The target is an NADH-quinone oxidoreductase from the FCB group of bacteria, or possibly one domain of it.

Target sequence: MSDKSTEFFEKFQDKIAKIIKKPKRIYFNIKNEDLREISDYLFNTMGCRLSICTATEVYDGLEVLYHFSDDTTGIYYNPRVKTGLENPEINSITPLIEGANWIEREMYDLFGIKFKGHPDLKKLLTINNPHFSEDDHPMRFNRNRTKEK

The site spans a set of strands, with neighbouring helical and loop residues. The binder is a 76-residue minibinder whose starting form cannot be placed reliably on the target.

Starting sequence: MSLEELAERILEAGNDIDAAYAIFEEFRFAPLAIRPPFEDPKDDDNPYSLEYAVRDERGRYYRVYWDGNVRIERLN

The predicted pose of the binder on its target:
Amino acid sequence: MSDKSTEFFEKFQDKIAKIIKKPKRIYFNIKNEDLREISDYLFNTMGCRLSICTATEVYDGLEVLYHFSDDTTGIYYNPRVKTGLENPEINSITPLIEGANWIEREMYDLFGIKFKGHPDLKKLLTINNPHFSEDDHPMRFNRNRTKEK
Amino acid sequence: MSLEELAERILEAGNDIDAAYAIFEEFRFAPLAIRPPFEDPKDDDNPYSLEYAVRDERGRYYRVYWDGNVRIERLN
């Protein structure tokens, strides 16, 4: 375990839950209200790169998994944030990490997650696509809705 | 690397999401979304029950899902 990893988990121990350690990936749950502080530490203090973000719908909510890579050790730090199914909203990290800009727009397009504080949150892949309407979010589970033809 | 090769690698990973992440990274695809089975998978012989939305380096979006095999279908 690197000294950076030990310091991180000690510093944020009261804000981190459900830690799962794999050989090169560490997953953990955080609250939306702590997302910017923890992302700032991973990005600016530990020097991690934001590699990707992945969104998932589960039965009672939507989750976003952030993949922060420490390229000096090859370890990924993967915080997970959850929001509700109705009016899903997560704090944007784009003001801190410019590389999150397009990724947050993609998750908005795919799942309808609003990223609070994003400077220009609009659809990317479904704009002007005849298979999608303005309200379509193609990775949401179909709970009696389908896209227009 | 080809979409056929990617599909074969993802099939081999099955429902191991961590392995899938590593494979997508190797092929330089960004896995943007995962849809686990909302209901229990019924078929123990089905080696793959996840669905992904991924983006390649050229901004093309694909859905990766099971339809008798792992299939990669363009979204845009």

All structures and binding changes here are computed by a model that assesses predicted interfaces; none is measured. Replacements are always in the binder, and each mutant is built from and compared with the working design, the best so far.

What does P36R, in strand 1, do to the starting design?

Prediction: It is expected to diminish binding. A long, charged side chain replaces rigid proline, but neither version has a dependable pose to explain the loss.

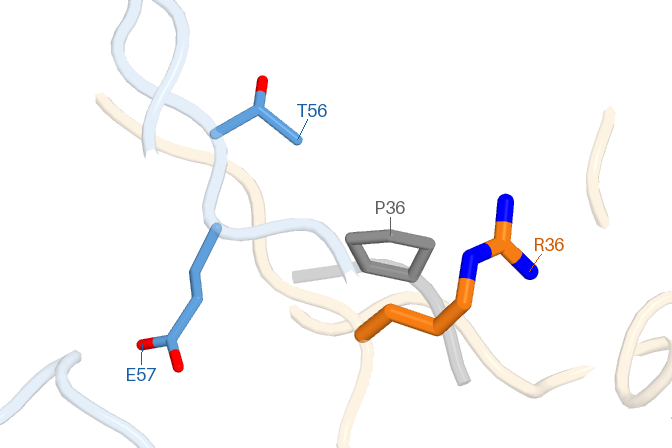
P36R near target T56 and E57, with the old side chain gray, the new one orange and target residues blue. In every panel, a dashed line is a polar contact in that particular model; the text follows the consensus of the predictions, so the two can differ.

How does A22S/L32Q/A53V fare?

Prediction: It is inferior by the score. Helix 2 gains a hydroxyl, strand 1 trades leucine for a polar amide, and strand 2 gains a branched side chain. The binder's placement stays uncertain.

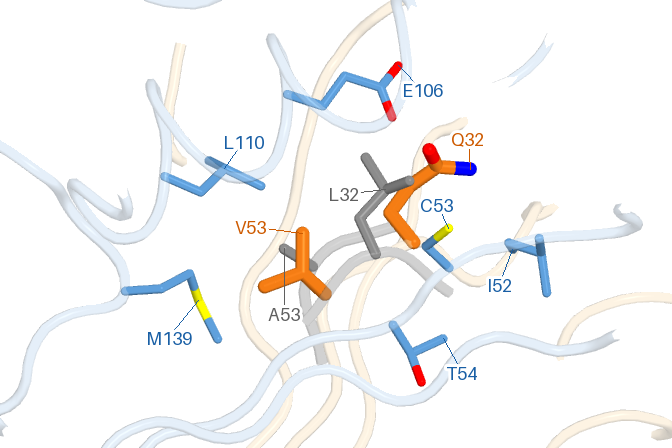
L32Q and A53V with target I52, E106, L110 and M139.

What follows from I34Q/R35Q/P36T?

Prediction: Predicted affinity is lower. Three consecutive strand 1 residues become polar and uncharged, with no trustworthy contacts to show which matters.

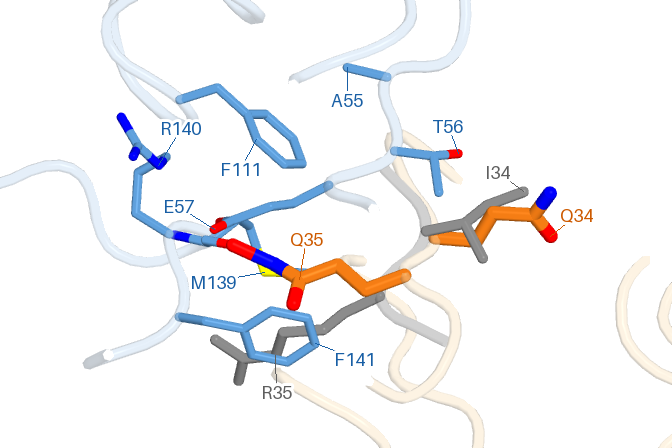
I34Q and R35Q with target A55, T56, M139 and F141.

How does S2D/L11R/F38E compare?

Prediction: It is predicted to be neutral. Adding charges near the N-terminus, in helix 1 and in the loop after strand 1 leaves the binding mode unresolved. The starting design is retained.

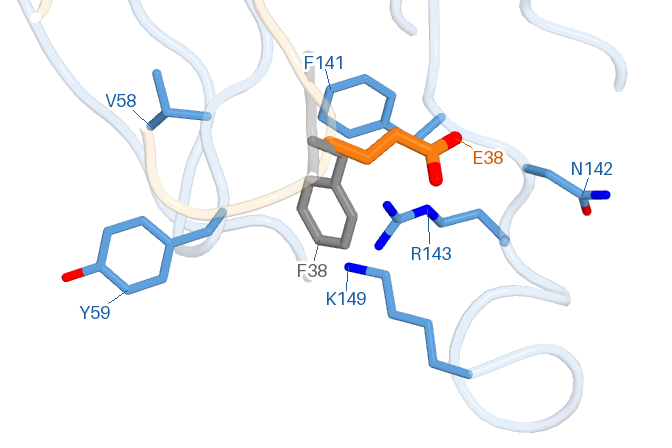
F38E beside target V58, Y59 and F141.

What is the effect of E25L/R35M/F38S?

Prediction: This mutant is predicted to destabilize the complex. Helix 2 and strand 1 each lose a charge, and the loop loses an aromatic ring. No reliable interface emerges to supply a cause.

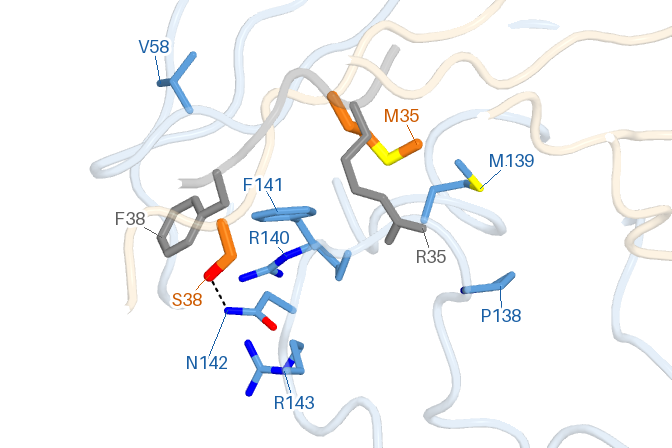
R35M and F38S with target V58, M139 and F141.

What happens with A33E/R35E/E51Y/A53V?

Prediction: The combination is predicted to be deleterious. Strand 1 becomes more acidic and strand 2 bulkier, while their target partners remain undefined.

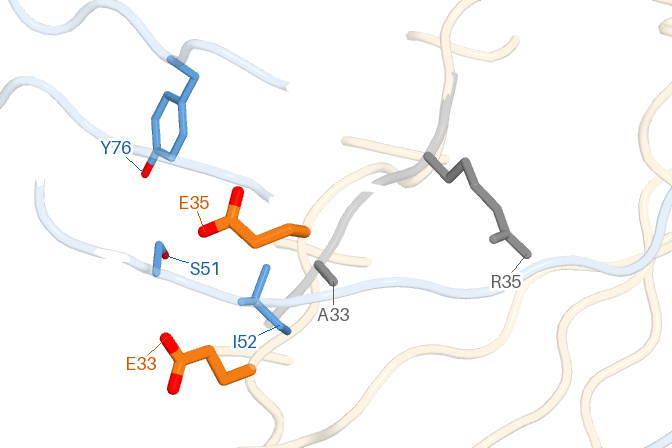
A33E and R35E near target S51, I52 and Y76, with the old binder overlaid on the new pose.

How does L32K/A33W/Y61L/R63W perform?

Prediction: Modelled affinity falls. Strand 1 takes on a charge and a large ring, while strand 3 becomes more hydrophobic. Without a credible pose, their effects cannot be traced.

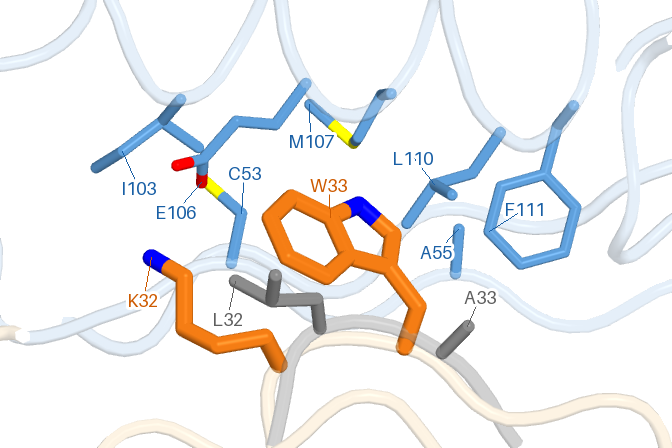
L32K and A33W among target A55, E106, L110 and F111.

What does E51D/Y52R/A53G, all in strand 2, do?

Prediction: It is predicted to diminish binding. Contacts offer no explanation, though aspartate and glycine generally suit strands poorly and might weaken the binder's sheet.

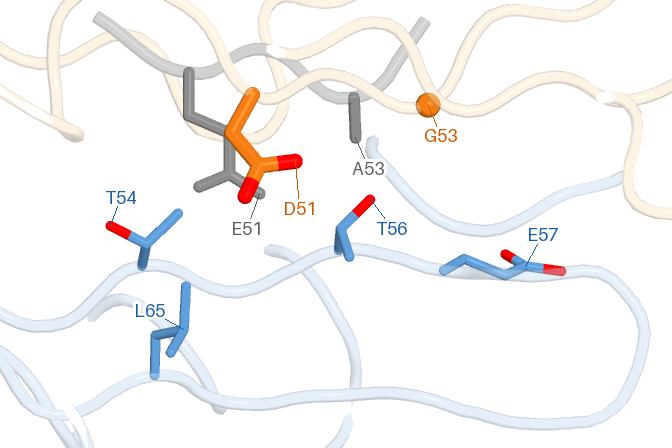
E51D and A53G near target T54, T56, E57 and L65, with the old binder overlaid on the new pose.

Where does I23V/A33G/F38Y/E39A rank?

Prediction: It is about level by the score, so it is not carried forward. The mutant can, however, be placed on the target. Binder G33 grazes target A55, F111 and M139, and binder Y38 and A39 brush target Y59. V23, in binder helix 2, has no consistent partner.

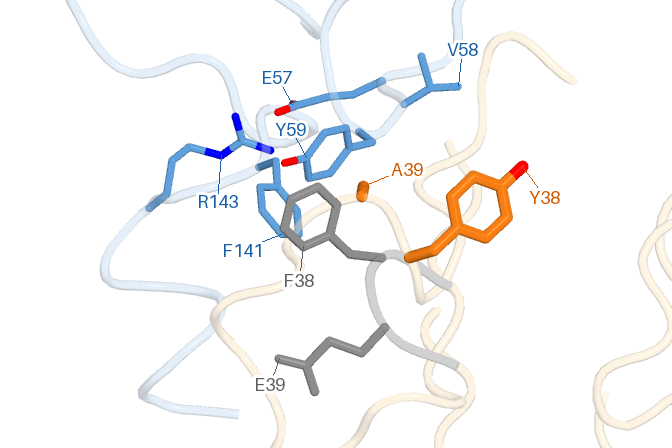
F38Y and E39A beside target V58, Y59 and F141.

What comes of Y21Q/Y52K/A53M?

Prediction: It is expected to destabilize the complex. Helix 2 and strand 2 each lose a tyrosine, and binder position 53 grows longer. The pose is too uncertain to say why this hurts.

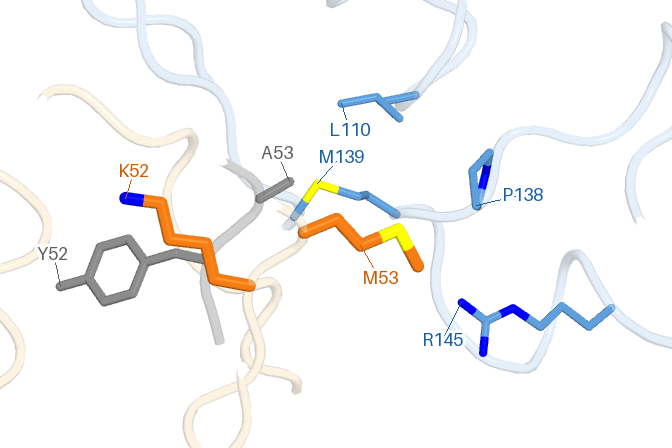
Y52K and A53M with target L110, P138, M139 and R145.

How does P31Y/A33R/Y61R fare?

Prediction: Computed affinity is lower. Strand 1 gains two large side chains and strand 3 swaps a ring for a positive charge, again without a dependable interface.

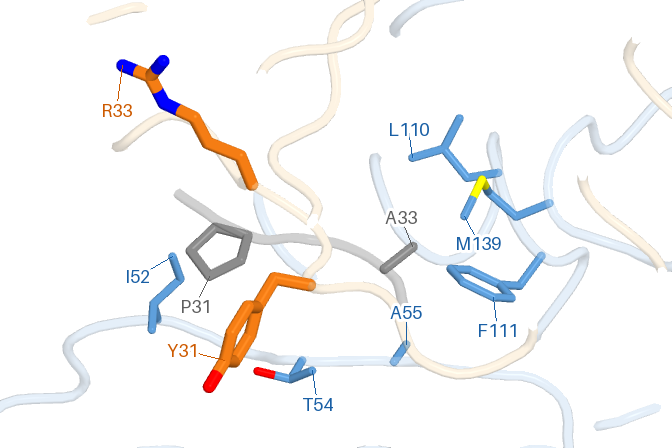
P31Y and A33R with target I52, T54, F111 and M139.

What is the effect of A22D/A33G/D44R/R63M?

Prediction: It is predicted to boost binding greatly, and it becomes the working design. Unlike its parent, it has a defined pose. In helix 2, binder D22 forms salt bridges with target K24 and R25, which alanine could not make. In strand 3, binder M63 rests against target M139, a nonpolar partner that plausibly suits methionine better than arginine. Binder G33 lightly touches target T54, A55, F111 and M139, while binder loop residue R44 has no lasting contact.

Glycine may let strand 1 approach closely, consistent with the poorer mutants carrying glutamate, tryptophan or arginine there. Yet A33G also appeared in a neutral mutant, and no single replacement can take the credit.

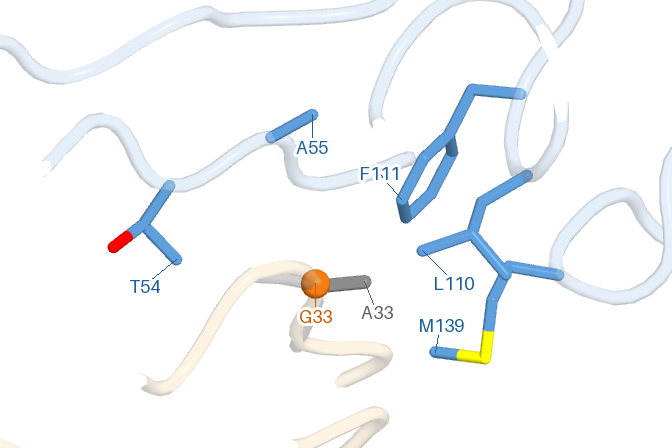
A33G with target T54, A55, L110, F111 and M139.

What does E73G, in strand 4, do?

Prediction: It is predicted to stabilize the complex and joins the working design. Neither residue contacts the target steadily, so the effect is presumably indirect. Elsewhere, binder E25 now lies against target Y76 and binder F38 against target R143, while binder R35 is no longer close to the like-charged target R145.

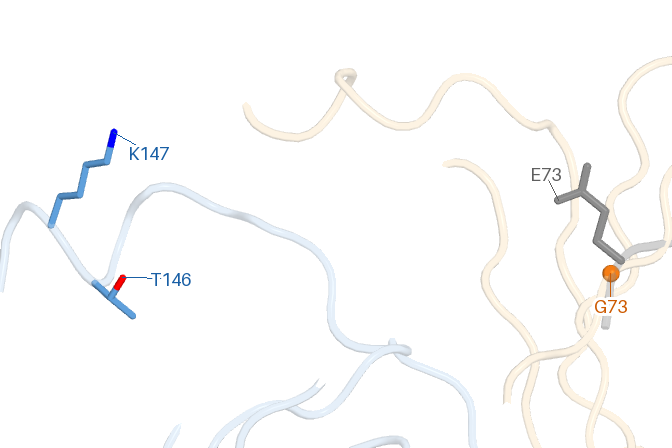
E73G with target T146 and K147.

How does P37E/F38Y/E57R compare?

Prediction: It is superior by the score, and all three replacements are kept. Binder F38 had packed against target V58, Y59, F141 and R143, but Y38 has no steady partner. Binder E37, in strand 1, newly skims target F141, and binder loop position 57 stays out of contact.

Binder P31 gains packing with target I52, as do binder P41 and K42 with target Y59. Binder E25 loses its salt bridge to target R25, and binder P36 leaves target F141. The new packing may outweigh these losses, but the contacts do not clearly explain the gain.

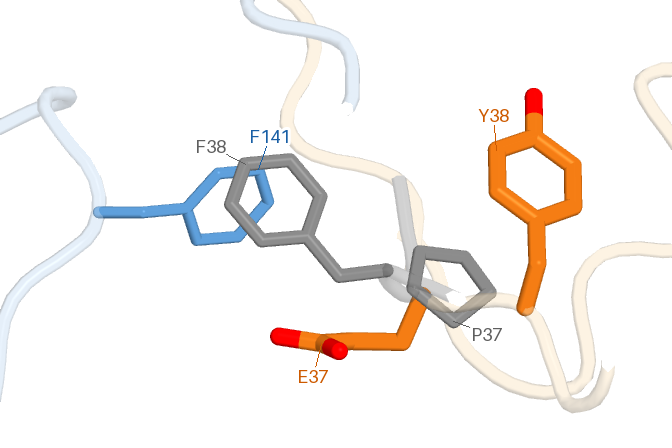
P37E and F38Y near target F141, with the old binder overlaid on the new pose.

What happens with D22E/P36R/P41I/K42E?

Prediction: Predicted affinity is far lower, and the working design stands. The pose becomes uncertain, whereas binder D22 had paired with target K24 and R25, binder P36 had met target T56, and binder P41 and K42 had leaned on target Y59. Losing two prolines may loosen the binder's backbone. P36R was also unfavorable alone in the starting design, but its share here is unknown.

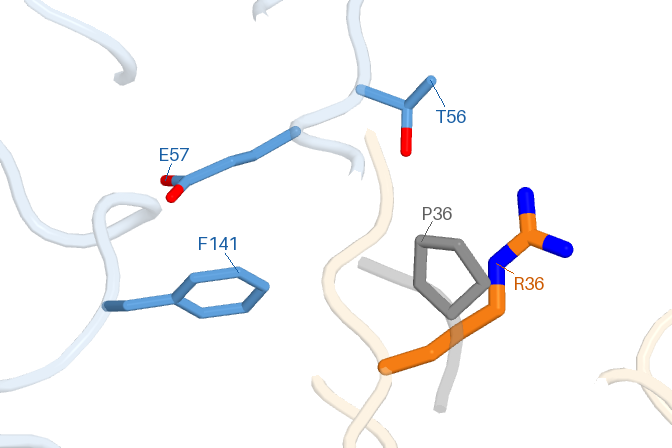
P36R with target T56, E57 and F141.

What follows from L32R/K42M/M63Y?

Prediction: This mutant is predicted to be strongly deleterious and is not kept. Binder L32 had packed against target I52 and E106 and formed a backbone hydrogen bond with target A55. Binder K42 and M63 had touched target Y59 and M139, respectively. No reliable placement survives. Arginine may suit the nonpolar target I52 poorly, in line with the mutants carrying L32Q or L32K, although none isolates that position.

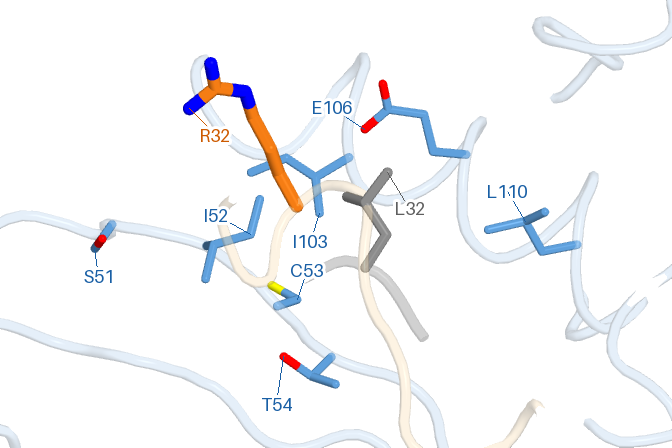
L32R near target I52, T54, E106 and L110, with the mutant overlaid on the earlier design's pose.

The best design overall is A22D/A33G/P37E/F38Y/D44R/E57R/R63M/E73G, with a confidently modelled interface and far higher predicted affinity than the start.

Final sequence: MSLEELAERILEAGNDIDAAYDIFEEFRFAPLGIRPEYEDPKDRDNPYSLEYAVRDRRGRYYMVYWDGNVRIGRLN

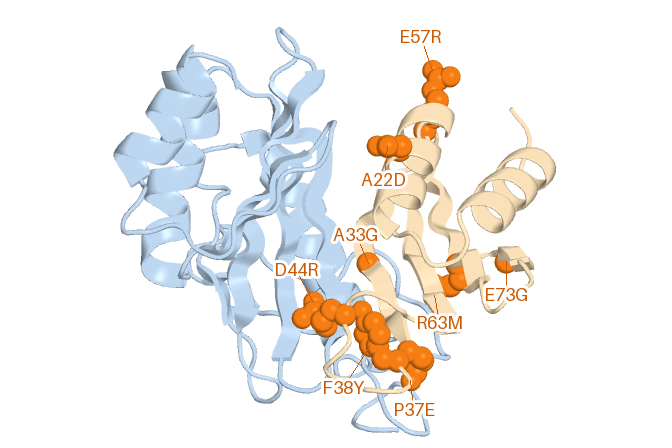
The whole final complex, with the target pale blue, the binder pale orange and side chains that differ from the start as orange spheres.

The predictions favor a binder whose strand 1 pairs with the target backbone, through hydrogen bonds from L32 and I34 to target A55. Nonpolar side chains at binder positions 30 to 32 cover target I52, with glycine at binder position 33 and proline at 36. In helix 2, acidic D18, D22 and E25 meet the target's basic K22, K24 and R25, while aromatic binder Y21 lies against target R25, L65 and H67.

Nonpolar binder A53 and M63 pack around target M139, and binder R55 and Y61 engage target E106 by a salt bridge and a hydrogen bond. Binder P41 and K42 cover target Y59, and in the final model binder R44 pairs with target E63.

The predictions disfavor arginine at binder position 36. More tentatively, since these came only in combinations, they argue against polar or charged residues at 32, large ones at 33, and replacing A53 or Y61.